# Reshaping an antibody interface against ClpS

Our target is ClpS, the adapter protein of the ATP-dependent Clp protease, from the Bacteroidota/Chlorobiota group.

Target sequence: MSVIEKTQEIAEVEELLVDQFDLMLYNDDVNTFDHVINQLVKYCDHNVIQAEQCAYIVHHNGKCQVKHGEYDKLKPICEALLEKGLSAKIE

The site is largely helical. One stretch runs from F33 to K42 and another from V48 to I57, joined by a loop carrying D45, H46 and N47. Our binder is an antibody Fv.

Starting design: VH: QVQLVESGPEMRKPGESLKISCKTSGYNFKDYPIAWVRQLPGKGLQWMGIIDYQYSFKRYHPSVQGHVTMSTDSSLTTAYLQWSSLKASDTGIYYCARIDLSEKLIVGMDSWGQGTLVTVSS VL: DIQLTQSPDSLAVSLGERATINCKSSQSLLFEDLKIQRLAWYQHKSGQPPKLLFFWGSTRASGVSDRFSGSGSGTDFTLTIDNLQAEDVALYYCQHHYMYLYNFGQGTKLEIK

Folding the sequences together gives this model.
Amino acid sequence: MSVIEKTQEIAEVEELLVDQFDLMLYNDDVNTFDHVINQLVKYCDHNVIQAEQCAYIVHHNGKCQVKHGEYDKLKPICEALLEKGLSAKIE
Amino acid sequence: QVQLVESGPEMRKPGESLKISCKTSGYNFKDYPIAWVRQLPGKGLQWMGIIDYQYSFKRYHPSVQGHVTMSTDSSLTTAYLQWSSLKASDTGIYYCARIDLSEKLIVGMDSWGQGTLVTVSS
Amino acid sequence: DIQLTQSPDSLAVSLGERATINCKSSQSLLFEDLKIQRLAWYQHKSGQPPKLLFFWGSTRASGVSDRFSGSGSGTDFTLTIDNLQAEDVALYYCQHHYMYLYNFGQGTKLEIK
């Protein structure tokens, strides 16, 4: 195994070990379904069917995971959702 | 092109089980949900539900919740609708359709199966 | 749960004349931020699957004659068929696309007078 191949193999393992987080949306009594759906489509890369599912789950079950990934990727999305008045949290 | 081909006509007695199929081709099965729509005798089109393989999501219209089961087999690019115990009132035509999207928004259903006639009688 | 009420339930129109079908929603179908109407129209002829005519209220689907038009917004929508032809005899349905329960209207039967 060459030095290059070994370096690439180590990098792939390190990538697999990167901490993963959940961006959660929590229920509130203020925001409309349409507002929630719009923000999920815009910031969380949902299609409208997925966004509707999340809005329904949040409304009936109190919370829904809306995205999963690395903290640095989720942080600006979470901040955007908070700025739009949604109850978002990275966990 | 996009095609949805449903299984053939079925005749059953009340209490019997049935599974009908909707074989898709001409597109990536995982990218679009499948809907089921029925027409009972003397009635209009009735939404039955939606199934999305990508996100393991399915929702039934309340009128059929607990009575039918939707499922998929992505390796066969096929959606299924099944009953564990048919009723005479299930007699009708059952359509599958692809939910079309544009820019992440629902367009509608422009690709339909030809319909499966299900007859349930004593 | 959104209810769609079509009117009339049935109509007969002479060849070459105009047919008008209305669809009323129990709540607004406007997606305000994206400015689209979550409403589609379908034609359903005996022995065929339904055919999409319009989506987003007024956007024509591919292959639909320019004799057809879709209009309206919010809660009130209209399908219009000008210069009625024999091949237009069918059932017509509106459908909404809100919150996974995509109910149809009860349908409107169009016949030649």

We number each chain sequentially, without an antibody numbering scheme. Binder residues carry VH or VL, and all others belong to ClpS. Every structure and binding effect here is computed, not measured. Each mutant is built on, and compared with, the best design so far, which we call the current lead.

## 1. VL Y98D

We begin in CDR-L3 with VL Y98D, replacing a tyrosine that only grazes F33, D34 and E52. Predicted affinity is essentially unchanged, so we keep the starting design. The aspartate lands near the like charges of D34 and E52, but this peripheral position seems able to absorb the mismatch.

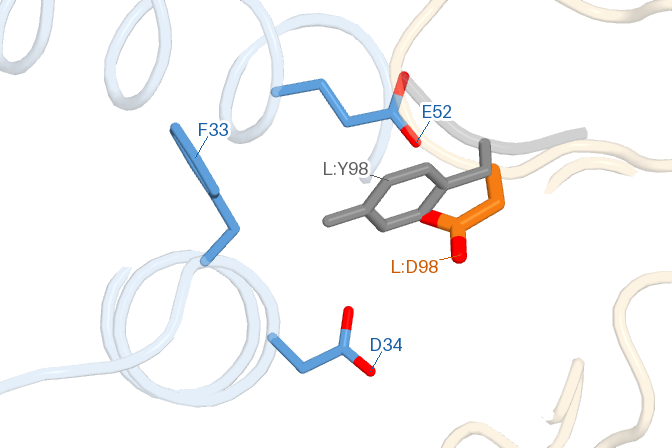
VL Y98D beside target F33, D34 and E52, with the old side chain gray, the new one orange and target residues blue. Dashes in these pictures mark polar contacts in a single prediction; the text goes by what most predictions agree on, which may be fewer bonds.

## 2. VH Y55N

In CDR-H2, VH Y55N replaces a tyrosine that rests against Q50 and hydrogen-bonds to it. The replacement is predicted to be harmless, though without gain, and the current lead stands. Asparagine makes both kinds of contact, which suggests that the ring is dispensable.

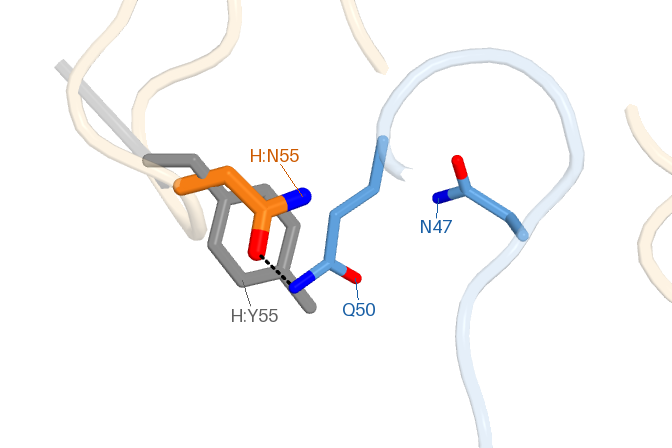
VH Y55N with target N47 and Q50.

## 3. VL F31W and VL D33E

Now to CDR-L1, with VL F31W and VL D33E. The phenylalanine lies against I37 and N38, while the aspartate touches and hydrogen-bonds to N38.

This mutant is predicted to bind more tightly and becomes the current lead. Tryptophan keeps the old contacts, extends to D34 and V48, and hydrogen-bonds to the D34 backbone, which phenylalanine's ring cannot do. The longer glutamate bonds to both H35 and N38, and VH R59 gains a bond to Q53. Extra reach plausibly helps, though we cannot divide the credit.

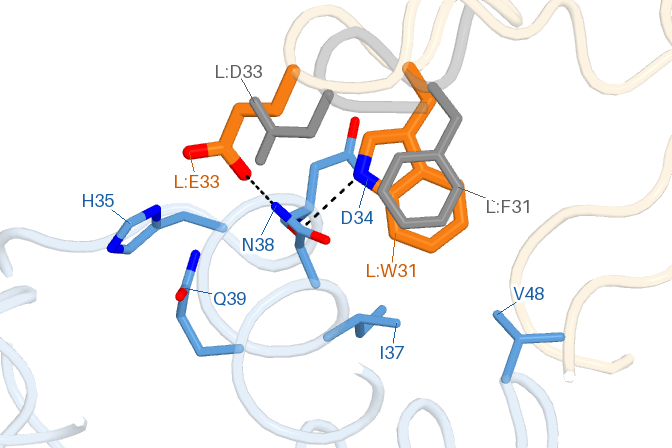
VL F31W and VL D33E with target D34, H35, I37, N38 and V48.

## 4. VH R59K, VH I99F and VH L105W

Here we combine VH R59K in CDR-H2 with VH I99F and VH L105W in CDR-H3. The arginine hydrogen-bonds to Q53, the isoleucine touches I49, and the leucine brushes V41 and V48.

Predicted affinity is lower, and we discard the mutant. Phenylalanine still meets I49 and tryptophan settles against V41 and V48, but lysine finds no lasting partner and VH I50 loses I49. The added bulk may not repay those losses.

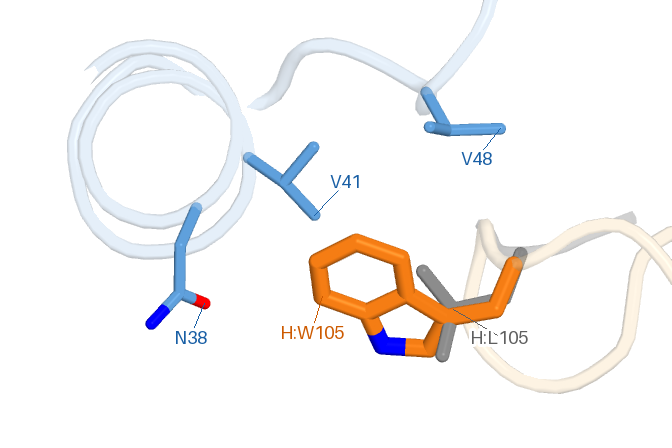
VH L105W with target N38, V41 and V48.

## 5. VH Y55Q, VL W31L and VL L34N

VH Y55Q replaces the tyrosine against Q50. In CDR-L1, VL W31L removes the tryptophan spanning D34, I37, N38 and V48, and VL L34N replaces a leucine against N38.

By the model, this mutant is less likely to bind. Glutamine makes no stable contact, both new VL residues merely skim N38, and VL E33 loses its bond to H35. A loosened CDR-L1 is a reasonable explanation.

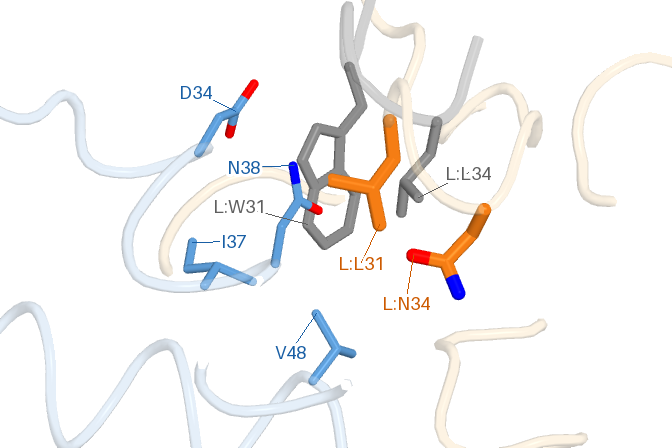
VL W31L and VL L34N with target D34, I37, N38 and V48.

## 6. VH L101D, VL E33Q and VL R38K

VH L101D replaces a CDR-H3 leucine touching N47. VL E33Q neutralizes the glutamate bonded to H35 and N38, and VL R38K changes the CDR-L1 arginine that forms a salt bridge with D34.

Predicted affinity is far lower. The model cannot place this mutant reliably, so we have no new contacts to interpret and cannot single out a cause.

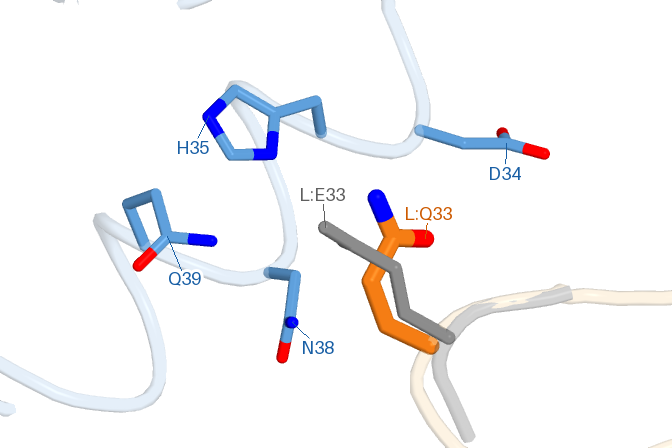
VL E33Q, with the mutant laid onto the earlier design's pose, near target D34, H35, N38 and Q39.

## 7. VL E33H, VL Y100H and VL Y102H

Next come three histidines: VL E33H, VL Y100H and VL Y102H. The glutamate bonds to H35 and N38. Both CDR-L3 positions bond to E52, VL Y100 through its backbone and VL Y102 through its side chain.

The mutant is predicted to bind more weakly. VL H33 touches its neighbors without bonding, VL H100 bonds to the I49 backbone instead, and VL H102 loses steady contact. Giving up the bonds to H35, N38 and E52 probably accounts for the decline.

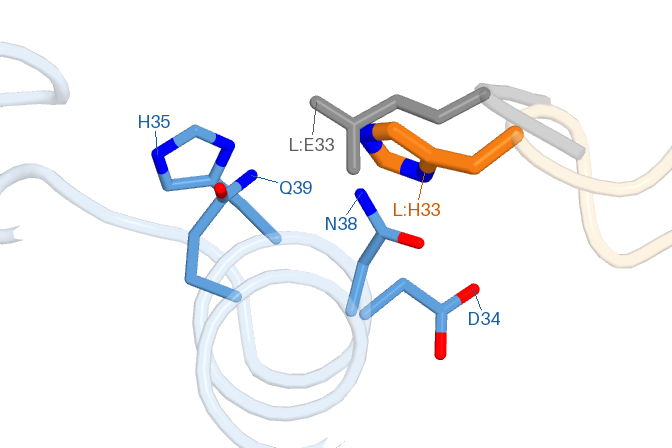
VL E33H with target D34, H35, N38 and Q39.

## 8. VH Y55F and VH F57R

Back in CDR-H2, we try VH Y55F and VH F57R. Both original rings touch Q50, and VH F57 also touches I49.

Predicted affinity hardly moves, so the current lead stays. VH F55 keeps Q50, while the new arginine lies against Q53. VH R59 loses its bond to Q53 and VL Y98 gains one to D34, changes that may roughly cancel.

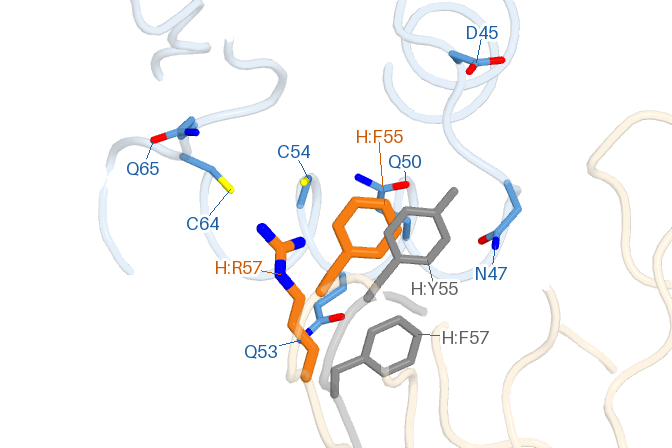
VH F57R and VH Y55F with nearby target residues, including N47, Q50 and Q53.

## 9. VH R59K, VH K104G and VL L34N

VH R59K and VL L34N return, affecting the contacts with Q53 and N38, alongside VH K104G. This CDR-H3 lysine lies along D45 and N47, forms a salt bridge with D45, and bonds backbone to backbone with V48.

The combination is predicted to be harmful. Glycine preserves the backbone bond but has no side chain for the salt bridge. VH K59 only brushes Y56, as VL N34 does N38, so all three losses may contribute.

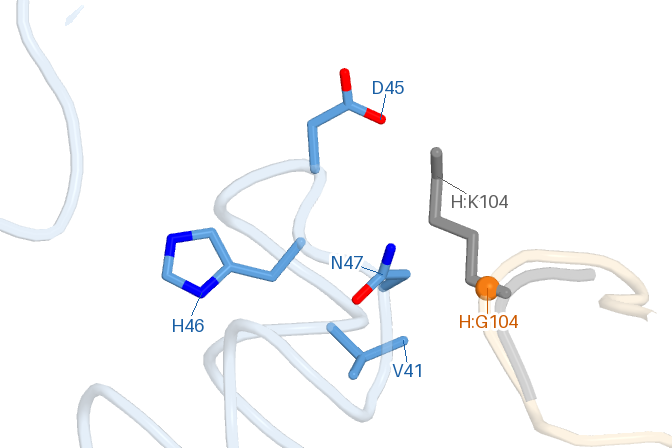
VH K104G with target V41, D45, H46 and N47.

## 10. VH K104H and VL R38Y

VH K104H and VL R38Y replace the residues that form salt bridges with D45 and D34, respectively.

This mutant is predicted to bind much more weakly. Histidine retains the V48 backbone bond and adds hydrogen bonds to D45 and the H46 backbone. Tyrosine, however, only grazes V48, and VL W31 loses its bond to the D34 backbone. New contacts, even a salt bridge from VH R59 to E52, apparently cannot replace the two original charge pairs.

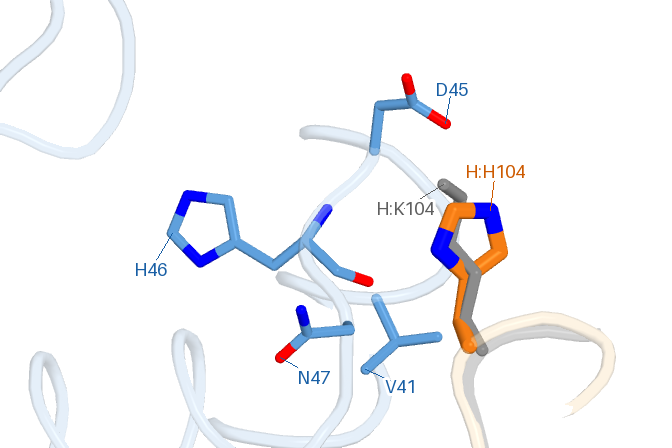
VH K104H with target V41, D45, H46 and N47.

## 11. VL L34R

VL L34R is a single replacement of the CDR-L1 leucine resting against N38. Predicted affinity is higher, and we have a new current lead. Arginine hydrogen-bonds to N38, and this time the credit belongs to one replacement. A long donor probably suits that polar amide better than a hydrocarbon does, whereas the short asparagine we tried earlier hardly reaches it.

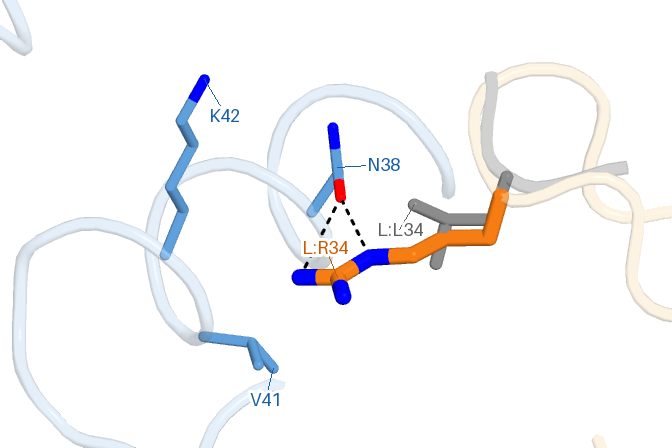
VL L34R with target N38, V41 and K42.

## 12. VH Y55N, VH V107T and VL M99L

We revisit VH Y55N, next to Q50, and add VH V107T, at a CDR-H3 position without stable target contact. With them comes VL M99L in CDR-L3, where methionine touches F33, E52 and Y56 and bonds to E52 through its backbone.

By the model, this mutant is more likely to bind, and it becomes the current lead. Asparagine keeps Q50, threonine makes no lasting contact, and leucine retains only the backbone bond. VH D52 gains a bond to N47 and VL Y102 meets I49, while several other contacts disappear. These shifts do not clearly explain the gain.

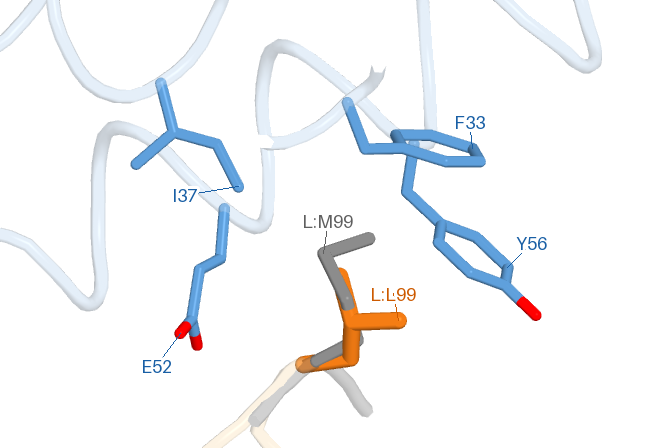
VL M99L with target F33, I37, E52 and Y56.

## 13. VH F57N

VH F57N removes the CDR-H2 ring lying against I49 and Q53. The replacement is predicted to be harmless but brings no advantage, so we leave it behind. Asparagine has no steady partner, and the bond from VH D52 to N47 disappears. VH L101 and VH K104 pick up N47 and V41, perhaps in compensation.

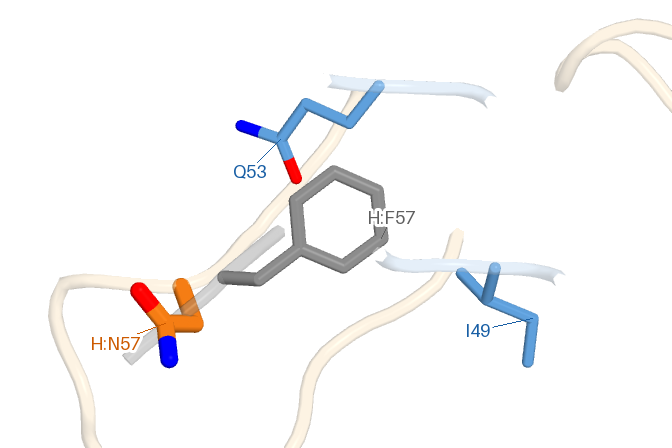
VH F57N with target I49 and Q53.

## 14. VH L105I and VL R34K

Now consider VH L105I and VL R34K. The leucine brushes V41 and V48, and the arginine bonds to N38.

Predicted affinity is lower. Isoleucine just skims V48, lysine loses the bond to N38, and VL W31 loses its bond to the D34 backbone. Positive charge alone seems insufficient at VL 34, although the VH replacement may share the blame.

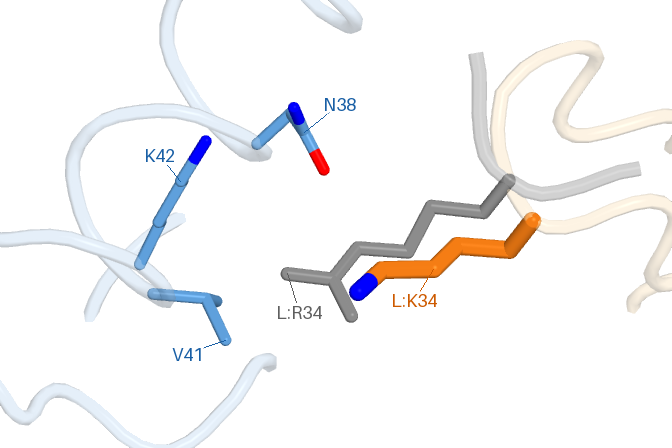
VL R34K with target N38, V41 and K42.

## 15. VH I99H, VL R34V and VL L99R

VH I99H replaces a residue now only grazing I49. VL R34V replaces the arginine bonded to N38, and VL L99R a leucine whose backbone bonds to E52.

The set is predicted to be harmful. Histidine makes no stable contact, and valine scarcely reaches N38. Arginine lies against F33, while both VL 99 and VL Y100 lose their backbone bonds to E52. Disturbing both VL loops probably outweighs a new salt bridge between VH R59 and E52.

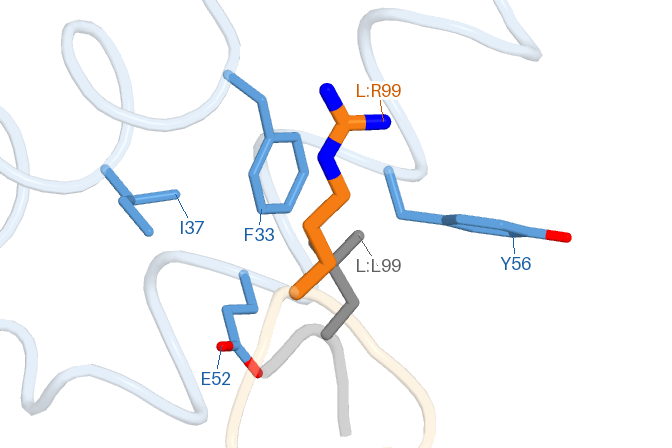
VL L99R with target F33, I37, E52 and Y56.

## 16. VH N55A and VL R38Q

VH N55A trims the asparagine against Q50, and VL R38Q neutralizes the partner of D34.

By the model, this mutant is far less likely to bind. Neither new residue holds a target contact. Since VH 55 tolerates several side chains, the lost salt bridge is the stronger suspect. Every mutant replacing VL R38 fares far worse in the predictions, though none changes it alone.

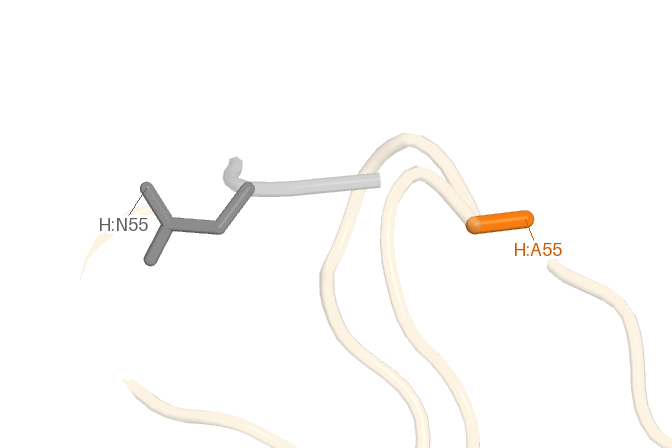
VH N55A, with the old binder laid onto the new pose and no target residue close enough to draw.

## 17. VH F57I and VL Y100R

VH F57I replaces the ring against I49 and Q53. VL Y100R replaces a tyrosine that touches Y56 and bonds to E52 through its backbone.

Predicted affinity is about the same, and the current lead stays. Isoleucine meets I49 and Q50, while arginine preserves both of the tyrosine's contacts. Neither position appears to require an aromatic ring.

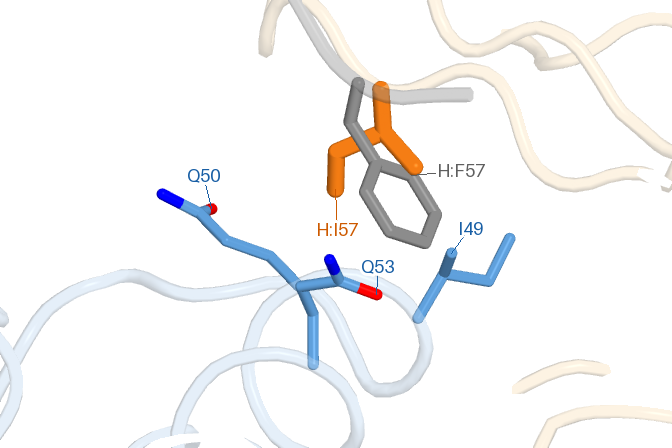
VH F57I with target I49, Q50 and Q53.

## What ClpS wants from a binder

Our best design is mutant 12, carrying VH Y55N and VH V107T with VL F31W, VL D33E, VL L34R and VL M99L. It is predicted to bind much more tightly than the start, and its interface is modelled with confidence.

Final design: VH: QVQLVESGPEMRKPGESLKISCKTSGYNFKDYPIAWVRQLPGKGLQWMGIIDYQNSFKRYHPSVQGHVTMSTDSSLTTAYLQWSSLKASDTGIYYCARIDLSEKLITGMDSWGQGTLVTVSS VL: DIQLTQSPDSLAVSLGERATINCKSSQSLLWEERKIQRLAWYQHKSGQPPKLLFFWGSTRASGVSDRFSGSGSGTDFTLTIDNLQAEDVALYYCQHHYLYLYNFGQGTKLEIK

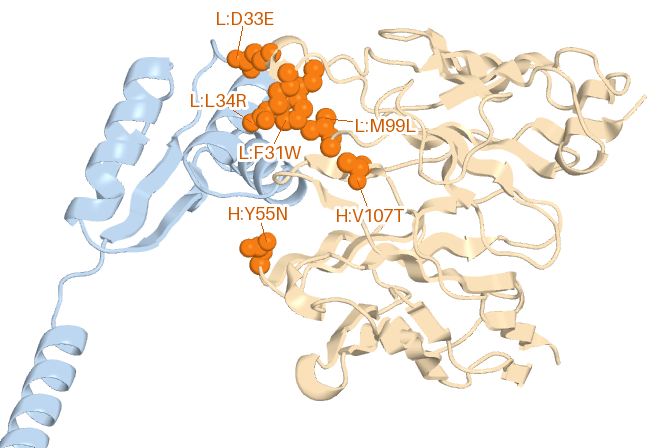
The final complex, with the target pale blue, the binder pale orange and side chains differing from the start as orange spheres.

Along the helix bearing D34 and N38, the predictions favor long or large CDR-L1 side chains that can hydrogen-bond. They keep VL R38 paired with D34, VL W31 spread across the helix, VL E33 reaching H35, and VL R34 bonded to N38. Only the last is isolated by a single replacement.

At the target's loop, they favor VH K104, with its positive charge at D45 and its backbone against V48. On the next helix, they favor hydrophobic cover for I49 from VH I50 and VH I106, and hydrogen bonds to E52 from VL Y102 and the backbone of VL 99 and VL 100. VH 55, VH 57 and VL 98 allow more freedom.

The predictions discourage giving up either salt bridge, shrinking the CDR-L1 side chains, or breaking the bonds to E52. They also counsel caution in swapping arginine for lysine: at VH 59, VL 34 and VL 38, every mutant containing that swap is predicted to bind more weakly.